# Reviewing an antibody Fv against a charged toxin surface

The target is a toxin, or possibly one domain of it, and its site poses a mixed chemical problem. A helix sets lysines and glutamates beside a leucine and a tyrosine, while a neighbouring strand and loops expose polar backbone. A binder has to cover the nonpolar patches, accommodate both signs of charge and replace the hydrogen bonds that buried groups would otherwise make with water.

Target sequence: MDEFEFDEAKSQANLDKHGINFVAAQGLWKDPCLLEIRAKSEGEPRFLLIGKIGEKHWSAVVTYREACIRLISVRRSRKKEIELYES

Starting Fv: VH: QVQLVQSGAEVKKPGSSVKVSCKASGYDLFRSVISWVRQAPGQGLEYLGIIIPDSELTNYNEKFKGRVTITADKSTSTAYMELSSLRSEDTAVYYCARHGGHSWPSGKHQHVWGQGTMVTVSS VL: DVVMTQSPLSLPVTLGQPASISCRSSQSVLKGDGDIMFYWFQQRPGQSPRRLIYKVSNRDSGVPDRFSGSGSGTDFTLKISRVEAEDVGVYYCMQRRYSQRTFGQGTKLEIK

The predicted pose of the binder on its target:
Amino acid sequence: MDEFEFDEAKSQANLDKHGINFVAAQGLWKDPCLLEIRAKSEGEPRFLLIGKIGEKHWSAVVTYREACIRLISVRRSRKKEIELYES
Amino acid sequence: QVQLVQSGAEVKKPGSSVKVSCKASGYDLFRSVISWVRQAPGQGLEYLGIIIPDSELTNYNEKFKGRVTITADKSTSTAYMELSSLRSEDTAVYYCARHGGHSWPSGKHQHVWGQGTMVTVSS
Amino acid sequence: DVVMTQSPLSLPVTLGQPASISCRSSQSVLKGDGDIMFYWFQQRPGQSPRRLIYKVSNRDSGVPDRFSGSGSGTDFTLKISRVEAEDVGVYYCMQRRYSQRTFGQGTKLEIK
Repeated sequence: MDEFEFDEAKSQANLDKHGINFVAAQGLWKDPCLLEIRAKSEGEPRFLLIGKIGEKHWSAVVTYREACIRLISVRRSRKKEIELYES
Repeated sequence: QVQLVQSGAEVKKPGSSVKVSCKASGYDLFRSVISWVRQAPGQGLEYLGIIIPDSELTNYNEKFKGRVTITADKSTSTAYMELSSLRSEDTAVYYCARHGGHSWPSGKHQHVWGQGTMVTVSS
Repeated sequence: DVVMTQSPLSLPVTLGQPASISCRSSQSVLKGDGDIMFYWFQQRPGQSPRRLIYKVSNRDSGVPDRFSGSGSGTDFTLKISRVEAEDVGVYYCMQRRYSQRTFGQGTKLEIK
């Protein structure tokens, strides 16, 4: 089972803005086709994870810290992200 | 009409690098998802990596252990694949391909390929 | 480390007859709610590869109705209902599991 961490205030803000909190977003890691792409970053490496929860596609920005996955943001996937996921 | 036009054939020595270009015509490359695949003579297909140019998101096949770098240039609507520390087994035709869905003029599901670039690595 | 195994590797077919190409994955492709990320490609002699089928059974734009894909779990099939001369070439299956994309070794279709 994956270990997750996140800022609780950011999780609530994400729910208000994007319709999903970071607890619910952990459902992405149940998707066997979850797609990981390295995002450009100057500091700590960031990754975009594209996957499905039910019939909806979500894109999560994460970082990896030792044994933990830190959720930074989650939103509905953009057209190009869905295209990549489905190709 | 959407096309991907690749740079010409190259002959390289072991240990050197090659940079293959892939220019989009008929649409803006930065509205696309571009992948790179190679095919050694008489062999099957092998995935190298992918880029989403407008966000600079990349993913690489770990087999190449950081020898491959994929980039894009907005001003020329061109994607590039660079392979370093060349070996004789890197001799292959290298293809770029555009993923479907964001195609111009329609959003139809299609996968457009460049014509291929032969890279020969020999001593 | 997914291995995609195609059979047959060589497929001579009489013009106008059906053809069937199998591809087996060393690991099950579908789990949970996800789509089945399984694809078929065609490479005609002297040409670049072309995607025929995405997500098991969906034909790409411009692909004739005589091509159909099916399968689940580890076993997938590409069928051509009536082989035409332009169908000569090599056919590859491909699977995406997470970020990894793996092609089968290819099936060469020839007219007898």

All structures and binding outcomes here are computational estimates, and none has been measured. H: and L: mark the binder's heavy and light chains, and unprefixed residues belong to the target. Numbering is sequential along each chain. Each candidate is built on, and compared with, the best design so far, called the reference.

## 1. CDR-H3 and CDR-L3

H:H102D, L:R96V and L:S99H together are expected to give a much weaker binder. In the starting design, L:R96 hydrogen-bonds to the backbone of C33 and Y85 and lies against L35 and Y85. L:S99 bonds to the E36 backbone, while H:H102 only grazes K79. Valine cannot supply arginine's side-chain hydrogen bonds, a plausible cost, but the candidate has no reliable pose in which to check this.

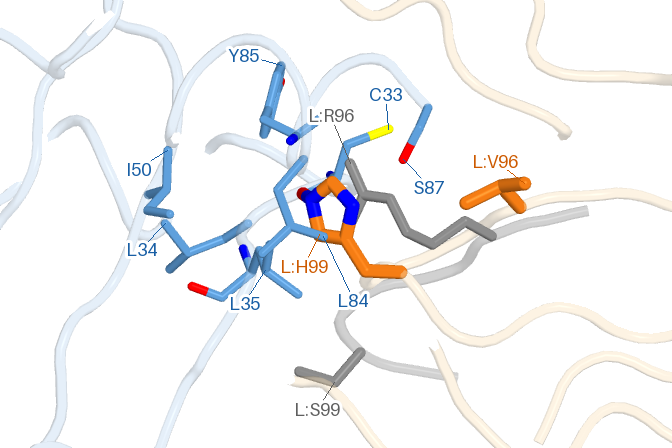
L:S99H and L:R96V near C33, L35 and Y85, with old side chains gray, new ones orange and target residues blue. Only one of the repeated predictions is pictured each time, with dashes for its possible hydrogen bonds; a bond that most other predictions lack is treated as absent in the text.

## 2. Charges in CDR-L1

Predicted affinity falls with L:D33P, L:D35R and L:Y39R. In the reference, L:D35 forms a salt bridge with K52, L:Y39 bonds to the backbone of E86 and S87, and L:D33 brushes G54. The new arrangement is uncertain, though an arginine facing K52 could turn attraction into repulsion.

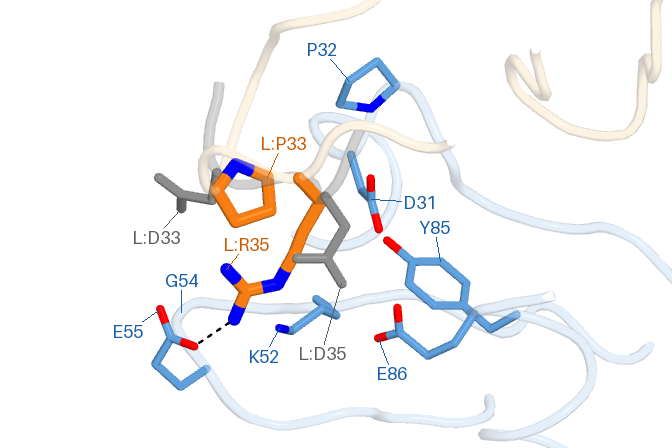
L:D35R and L:D33P near K52, G54 and E86.

## 3. CDR-L1 and CDR-L3

L:M37W, L:R97I and L:R101Q are predicted to impair binding severely. L:M37 normally rests on C33 and Y85, L:R101 bonds to the S87 backbone, and L:R97 lightly touches P32. Tryptophan may crowd its neighbours, and removing two arginines may suit this acid-rich region poorly. With no dependable model of the complex, both ideas remain conjecture.

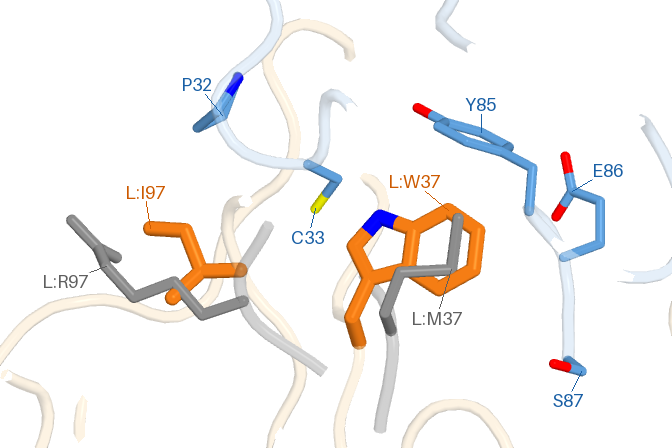
L:M37W and L:R97I near P32, C33 and Y85.

## 4. CDR-H2 and CDR-L3

With H:L57Y, L:R96Y and L:S99L, predicted affinity falls sharply. The reference uses H:L57 to cover I37 and A39, and L:R96 and L:S99 to engage target backbone. Tyrosine and leucine probably cannot reproduce that light-chain bonding, but this candidate cannot be placed with confidence, and the effects of its changes cannot be separated.

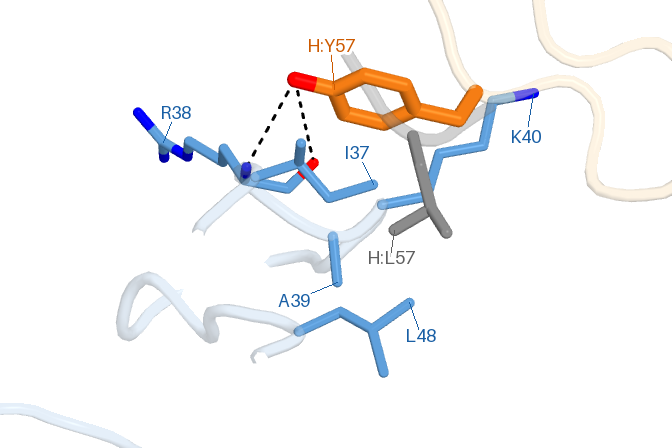
H:L57Y near I37, A39 and K40.

## 5. An amide in CDR-L3

L:S99N alone is expected to enhance affinity. Asparagine keeps the hydrogen bond to the E36 backbone and adds packing against that strand residue, suggesting that the larger polar group fits more closely. Elsewhere, H:V33 loses its packing on L84, and backbone bonds from H:T58 to R38 and from L:Y39 to S87 disappear. The candidate becomes the reference.

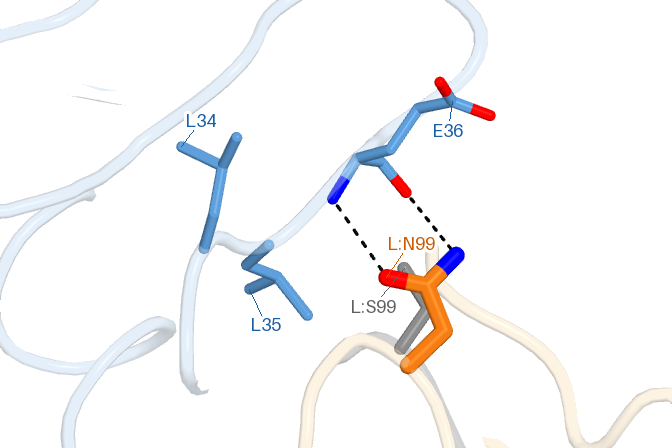
L:S99N beside L34, L35 and E36.

## 6. A charge reversal in CDR-L3

L:R96E is expected to reduce affinity greatly. The arginine lies against C33, L35 and Y85 and bonds to the backbone of C33 and Y85, whereas the glutamate variant yields no trustworthy pose. This isolated change points to a need for a long hydrogen-bond donor, which also fits the earlier candidates carrying valine or tyrosine here.

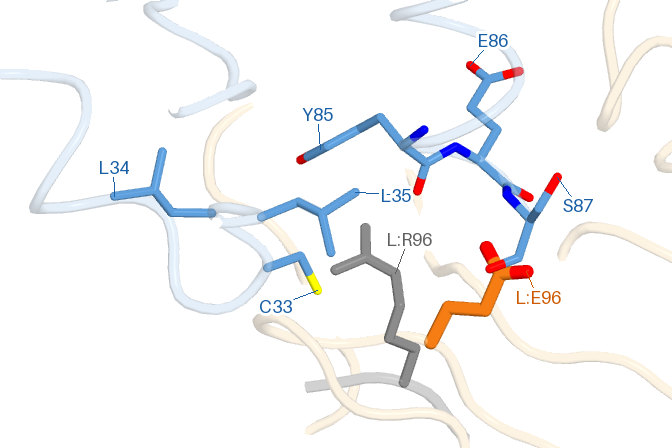
L:R96E, laid onto the earlier design's pose, near C33, L35 and Y85.

## 7. A hydroxyl in CDR-L1

L:D35S is predicted to impair binding. The salt bridge with K52 becomes a plain hydrogen bond. Serine removes the like-charge pairing with E86, and L:R101 gains a bond to the L84 backbone, but the attraction to K52 apparently matters more.

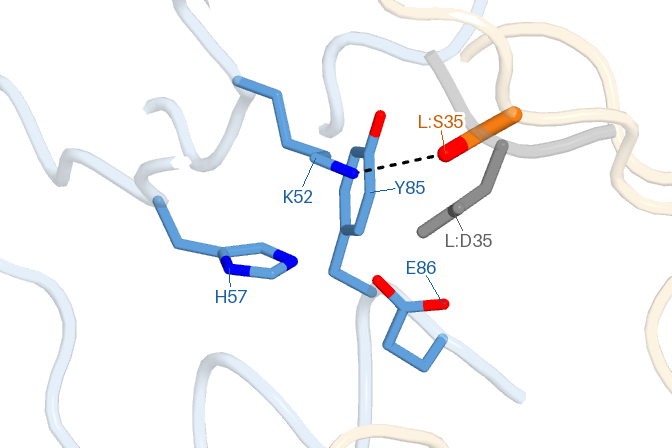
L:D35S near K52 and E86.

## 8. Polar changes in the light chain

L:D35N, L:Y98R and L:R101T are expected to hurt considerably. In the reference, L:D35 pairs with K52 and L:R101 bonds to the S87 backbone. L:Y98 contacts L34, hydrogen-bonds to E36 and makes a backbone-to-backbone bond with P32. The new contacts are unresolved, although neutralizing L:D35 probably contributes, as in candidate 7.

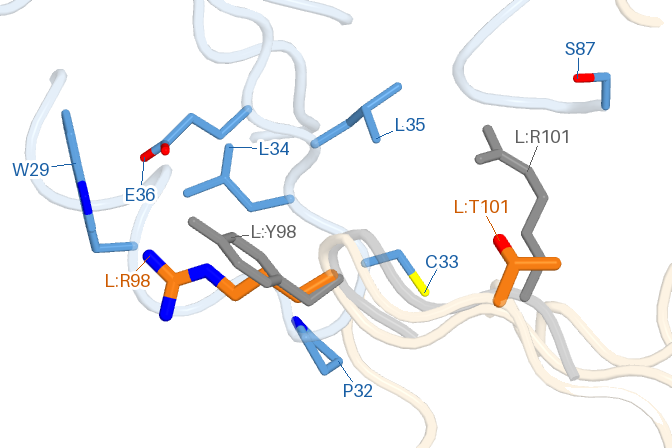
L:Y98R and L:R101T near P32, L34, E36 and S87.

## 9. Aromatic rings in both chains

The candidate with H:V33W, L:Y39F and L:R96W is expected to be a far weaker binder. Beforehand, H:V33 sits loosely by K80, E83 and L84, L:Y39 bonds to the E86 backbone, and L:R96 links C33 and Y85. No clear binding mode emerges afterwards. Losing the arginine is a likely cause, but the missing tyrosine hydroxyl and added bulk could also matter.

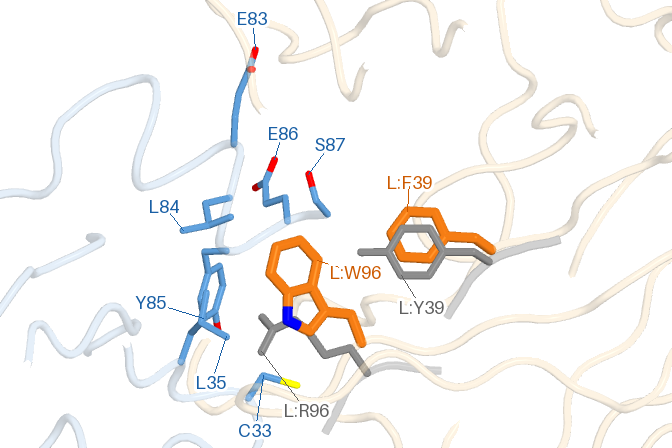
L:R96W and L:Y39F, laid onto the earlier design's pose, near C33, Y85 and E86.

## 10. Side-chain size in CDR-H3 and CDR-L3

Predicted affinity rises with H:G100V, H:Q110S and L:Y98G. Glycine preserves the backbone bond to P32 but gives up tyrosine's contacts with L34 and E36. H:G100 only skims E83 in the reference, H:Q110 has no consistent target partner, and neither replacement makes a steady contact in this model. The contacts do not explain the gain. All three changes carry forward.

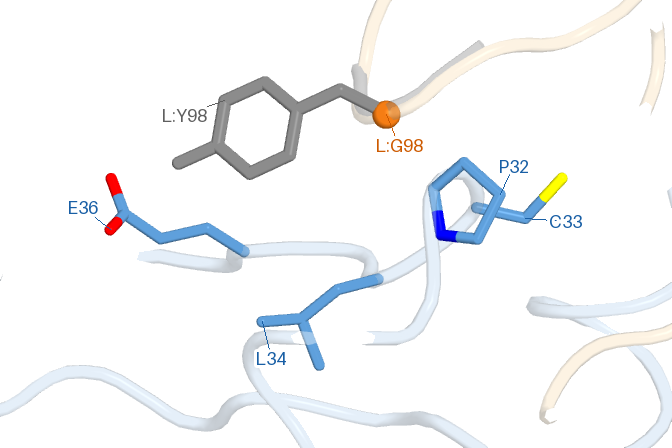
L:Y98G near P32, L34 and E36.

## 11. CDR-H1 and CDR-L1

H:R31D, L:V29F and L:G32S are predicted to improve binding. L:F29 reaches C33, which valine did not engage. H:D31, like the arginine, hardly contacts K80, and L:S32 stays off the target as glycine did. H:V33 also gains packing on E83 and L84, and H:E56 on K40. Extra nonpolar coverage and a more suitable charge near K80 may both help, though neither is isolated. This becomes the reference.

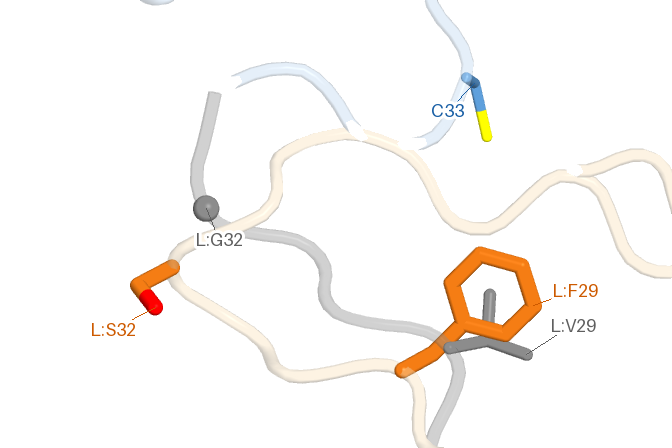
L:V29F and L:G32S with C33.

## 12. An acid in CDR-H2

H:T58D leaves predicted affinity about the same. Threonine and aspartate both make only glancing contact with I37, so this side chain appears peripheral. The reference keeps threonine.

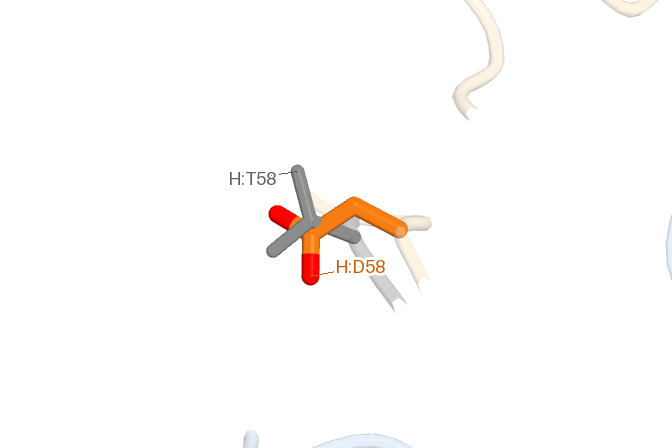
H:T58D, with no target residue close enough to draw.

## 13. CDR-H2, CDR-H3 and CDR-L1

H:D54E, H:G101L and L:M37L are expected to be roughly neutral together. H:L101 retains the backbone bond to E83 and adds packing there. However, H:E54 loses the salt bridge with K80, and L:L37 covers C33 and Y85 but no longer E86. The H:F30 backbone bond to K80 and H:E56 packing on K40 also go. Gains and losses may cancel, and the changes are not kept.

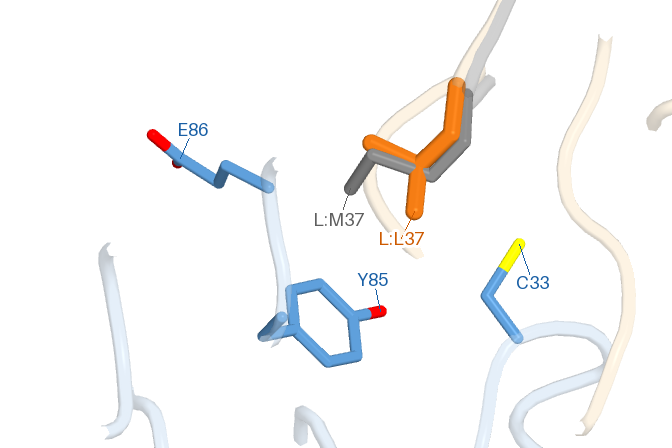
L:M37L near C33, Y85 and E86.

## 14. Smaller side chains in three loops

H:E56D, H:W104E and L:N99S are expected to reduce affinity. H:D56 keeps the K40 salt bridge and L:S99 the E36 backbone bond, but each loses its packing. H:W104 lies across K79 and E83, whereas glutamate puts a like charge beside E83. H:V33 also loosens from E83 and L:R96 from C33, while L:Y39 gains contact with S87. Thinner packing and repulsion are both plausible causes.

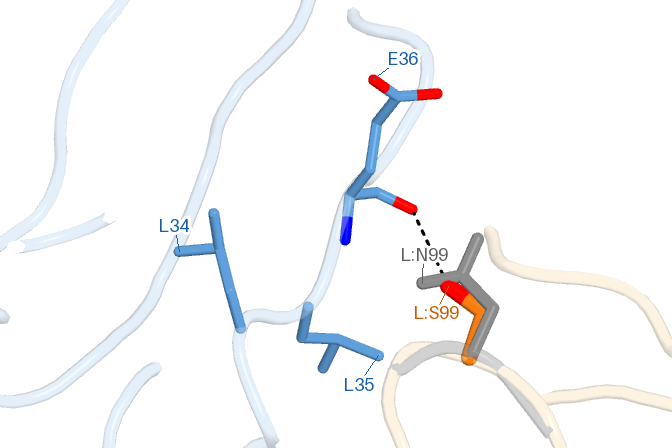
L:N99S beside L34, L35 and E36.

## 15. A reversion in CDR-L3

With L:N99S alone, predicted affinity falls. Serine now only brushes L34, L35 and E36, without asparagine's hydrogen bond or packing. L:R96 loses its packing on C33 and L35, and H:V33 on L84. Taken with candidate 5, this suggests that asparagine helps seat the loop against the strand.

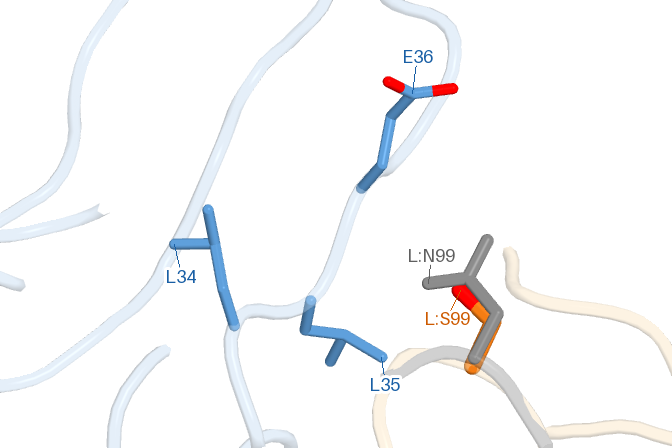
L:N99S with target residues L34 to E36.

## 16. Charges in CDR-H2 and CDR-L1

H:L57D, H:N59D and L:D35T are predicted to impair binding greatly. H:D57 trades leucine's contact with I37 for contact with A39 and a bond to the K40 backbone. H:D59 loses the E36 backbone bond, perhaps because aspartate lacks the amide donor, and L:T35 loses K52. H:I50 and H:I52 no longer cover L84, and H:V33 shifts from E83 to K80. New contacts from L:Y39 to S87 and L:R101 to the L84 backbone apparently cannot compensate.

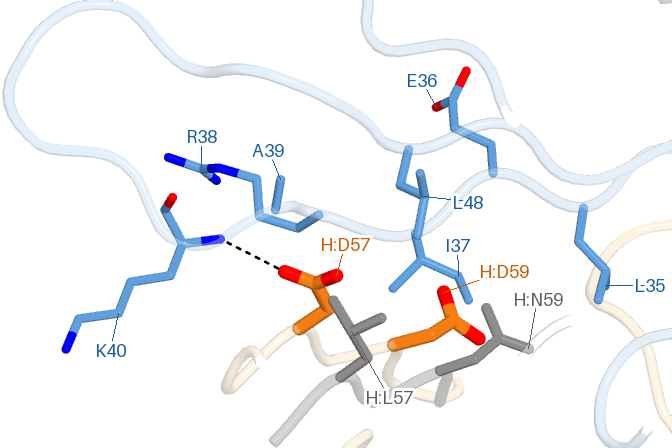
H:L57D and H:N59D near E36, I37, A39 and K40.

## The resulting design

Candidate 11 is the best overall and is expected to be a much stronger binder than the start, with a confidently modelled interface. It carries H:R31D, H:G100V, H:Q110S, L:V29F, L:G32S, L:Y98G and L:S99N.

Final Fv: VH: QVQLVQSGAEVKKPGSSVKVSCKASGYDLFDSVISWVRQAPGQGLEYLGIIIPDSELTNYNEKFKGRVTITADKSTSTAYMELSSLRSEDTAVYYCARHVGHSWPSGKHSHVWGQGTMVTVSS VL: DVVMTQSPLSLPVTLGQPASISCRSSQSFLKSDGDIMFYWFQQRPGQSPRRLIYKVSNRDSGVPDRFSGSGSGTDFTLKISRVEAEDVGVYYCMQRRGNQRTFGQGTKLEIK

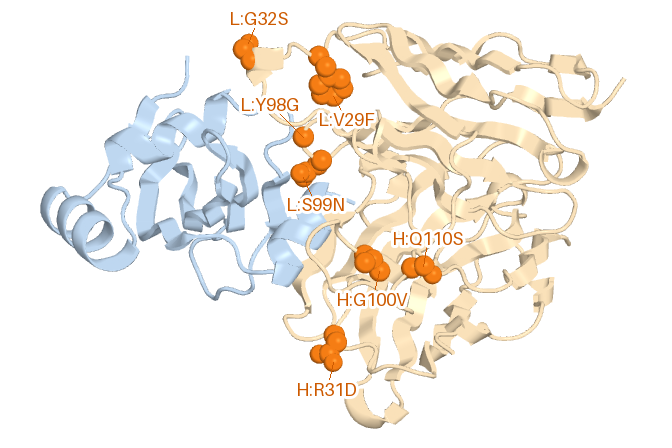
The final complex, with the target pale blue, the binder pale orange and side chains that differ from the start as orange spheres.

## What this target wants

On the evidence of single changes, the predictions favor three light-chain side chains: arginine at L:96 to reach the backbone of C33 and Y85, asparagine at L:99 to bond and pack with E36, and aspartate at L:35 to pair with K52.

Support for the rest comes from grouped changes and modelled contacts, so it is less certain. The favored design covers L84 with aliphatic H:V33, H:I50 and H:I52, I37 with H:L57, and C33 with L:F29 and L:M37, while aromatic H:W104 lies along the helix. H:D54, H:E56 and L:K55 complement the charges of K80, K40 and E86 respectively. H:N59, L:Y39 and L:R101 provide hydrogen bonds to exposed backbone. L:98 can do without a side chain, at least alongside its accompanying changes.

The predictions argue against replacing L:R96, neutralizing L:D35 or shortening L:N99 to serine. More tentatively, they disfavor acids in place of H:L57, H:N59 or H:W104, and changes that uncover L84.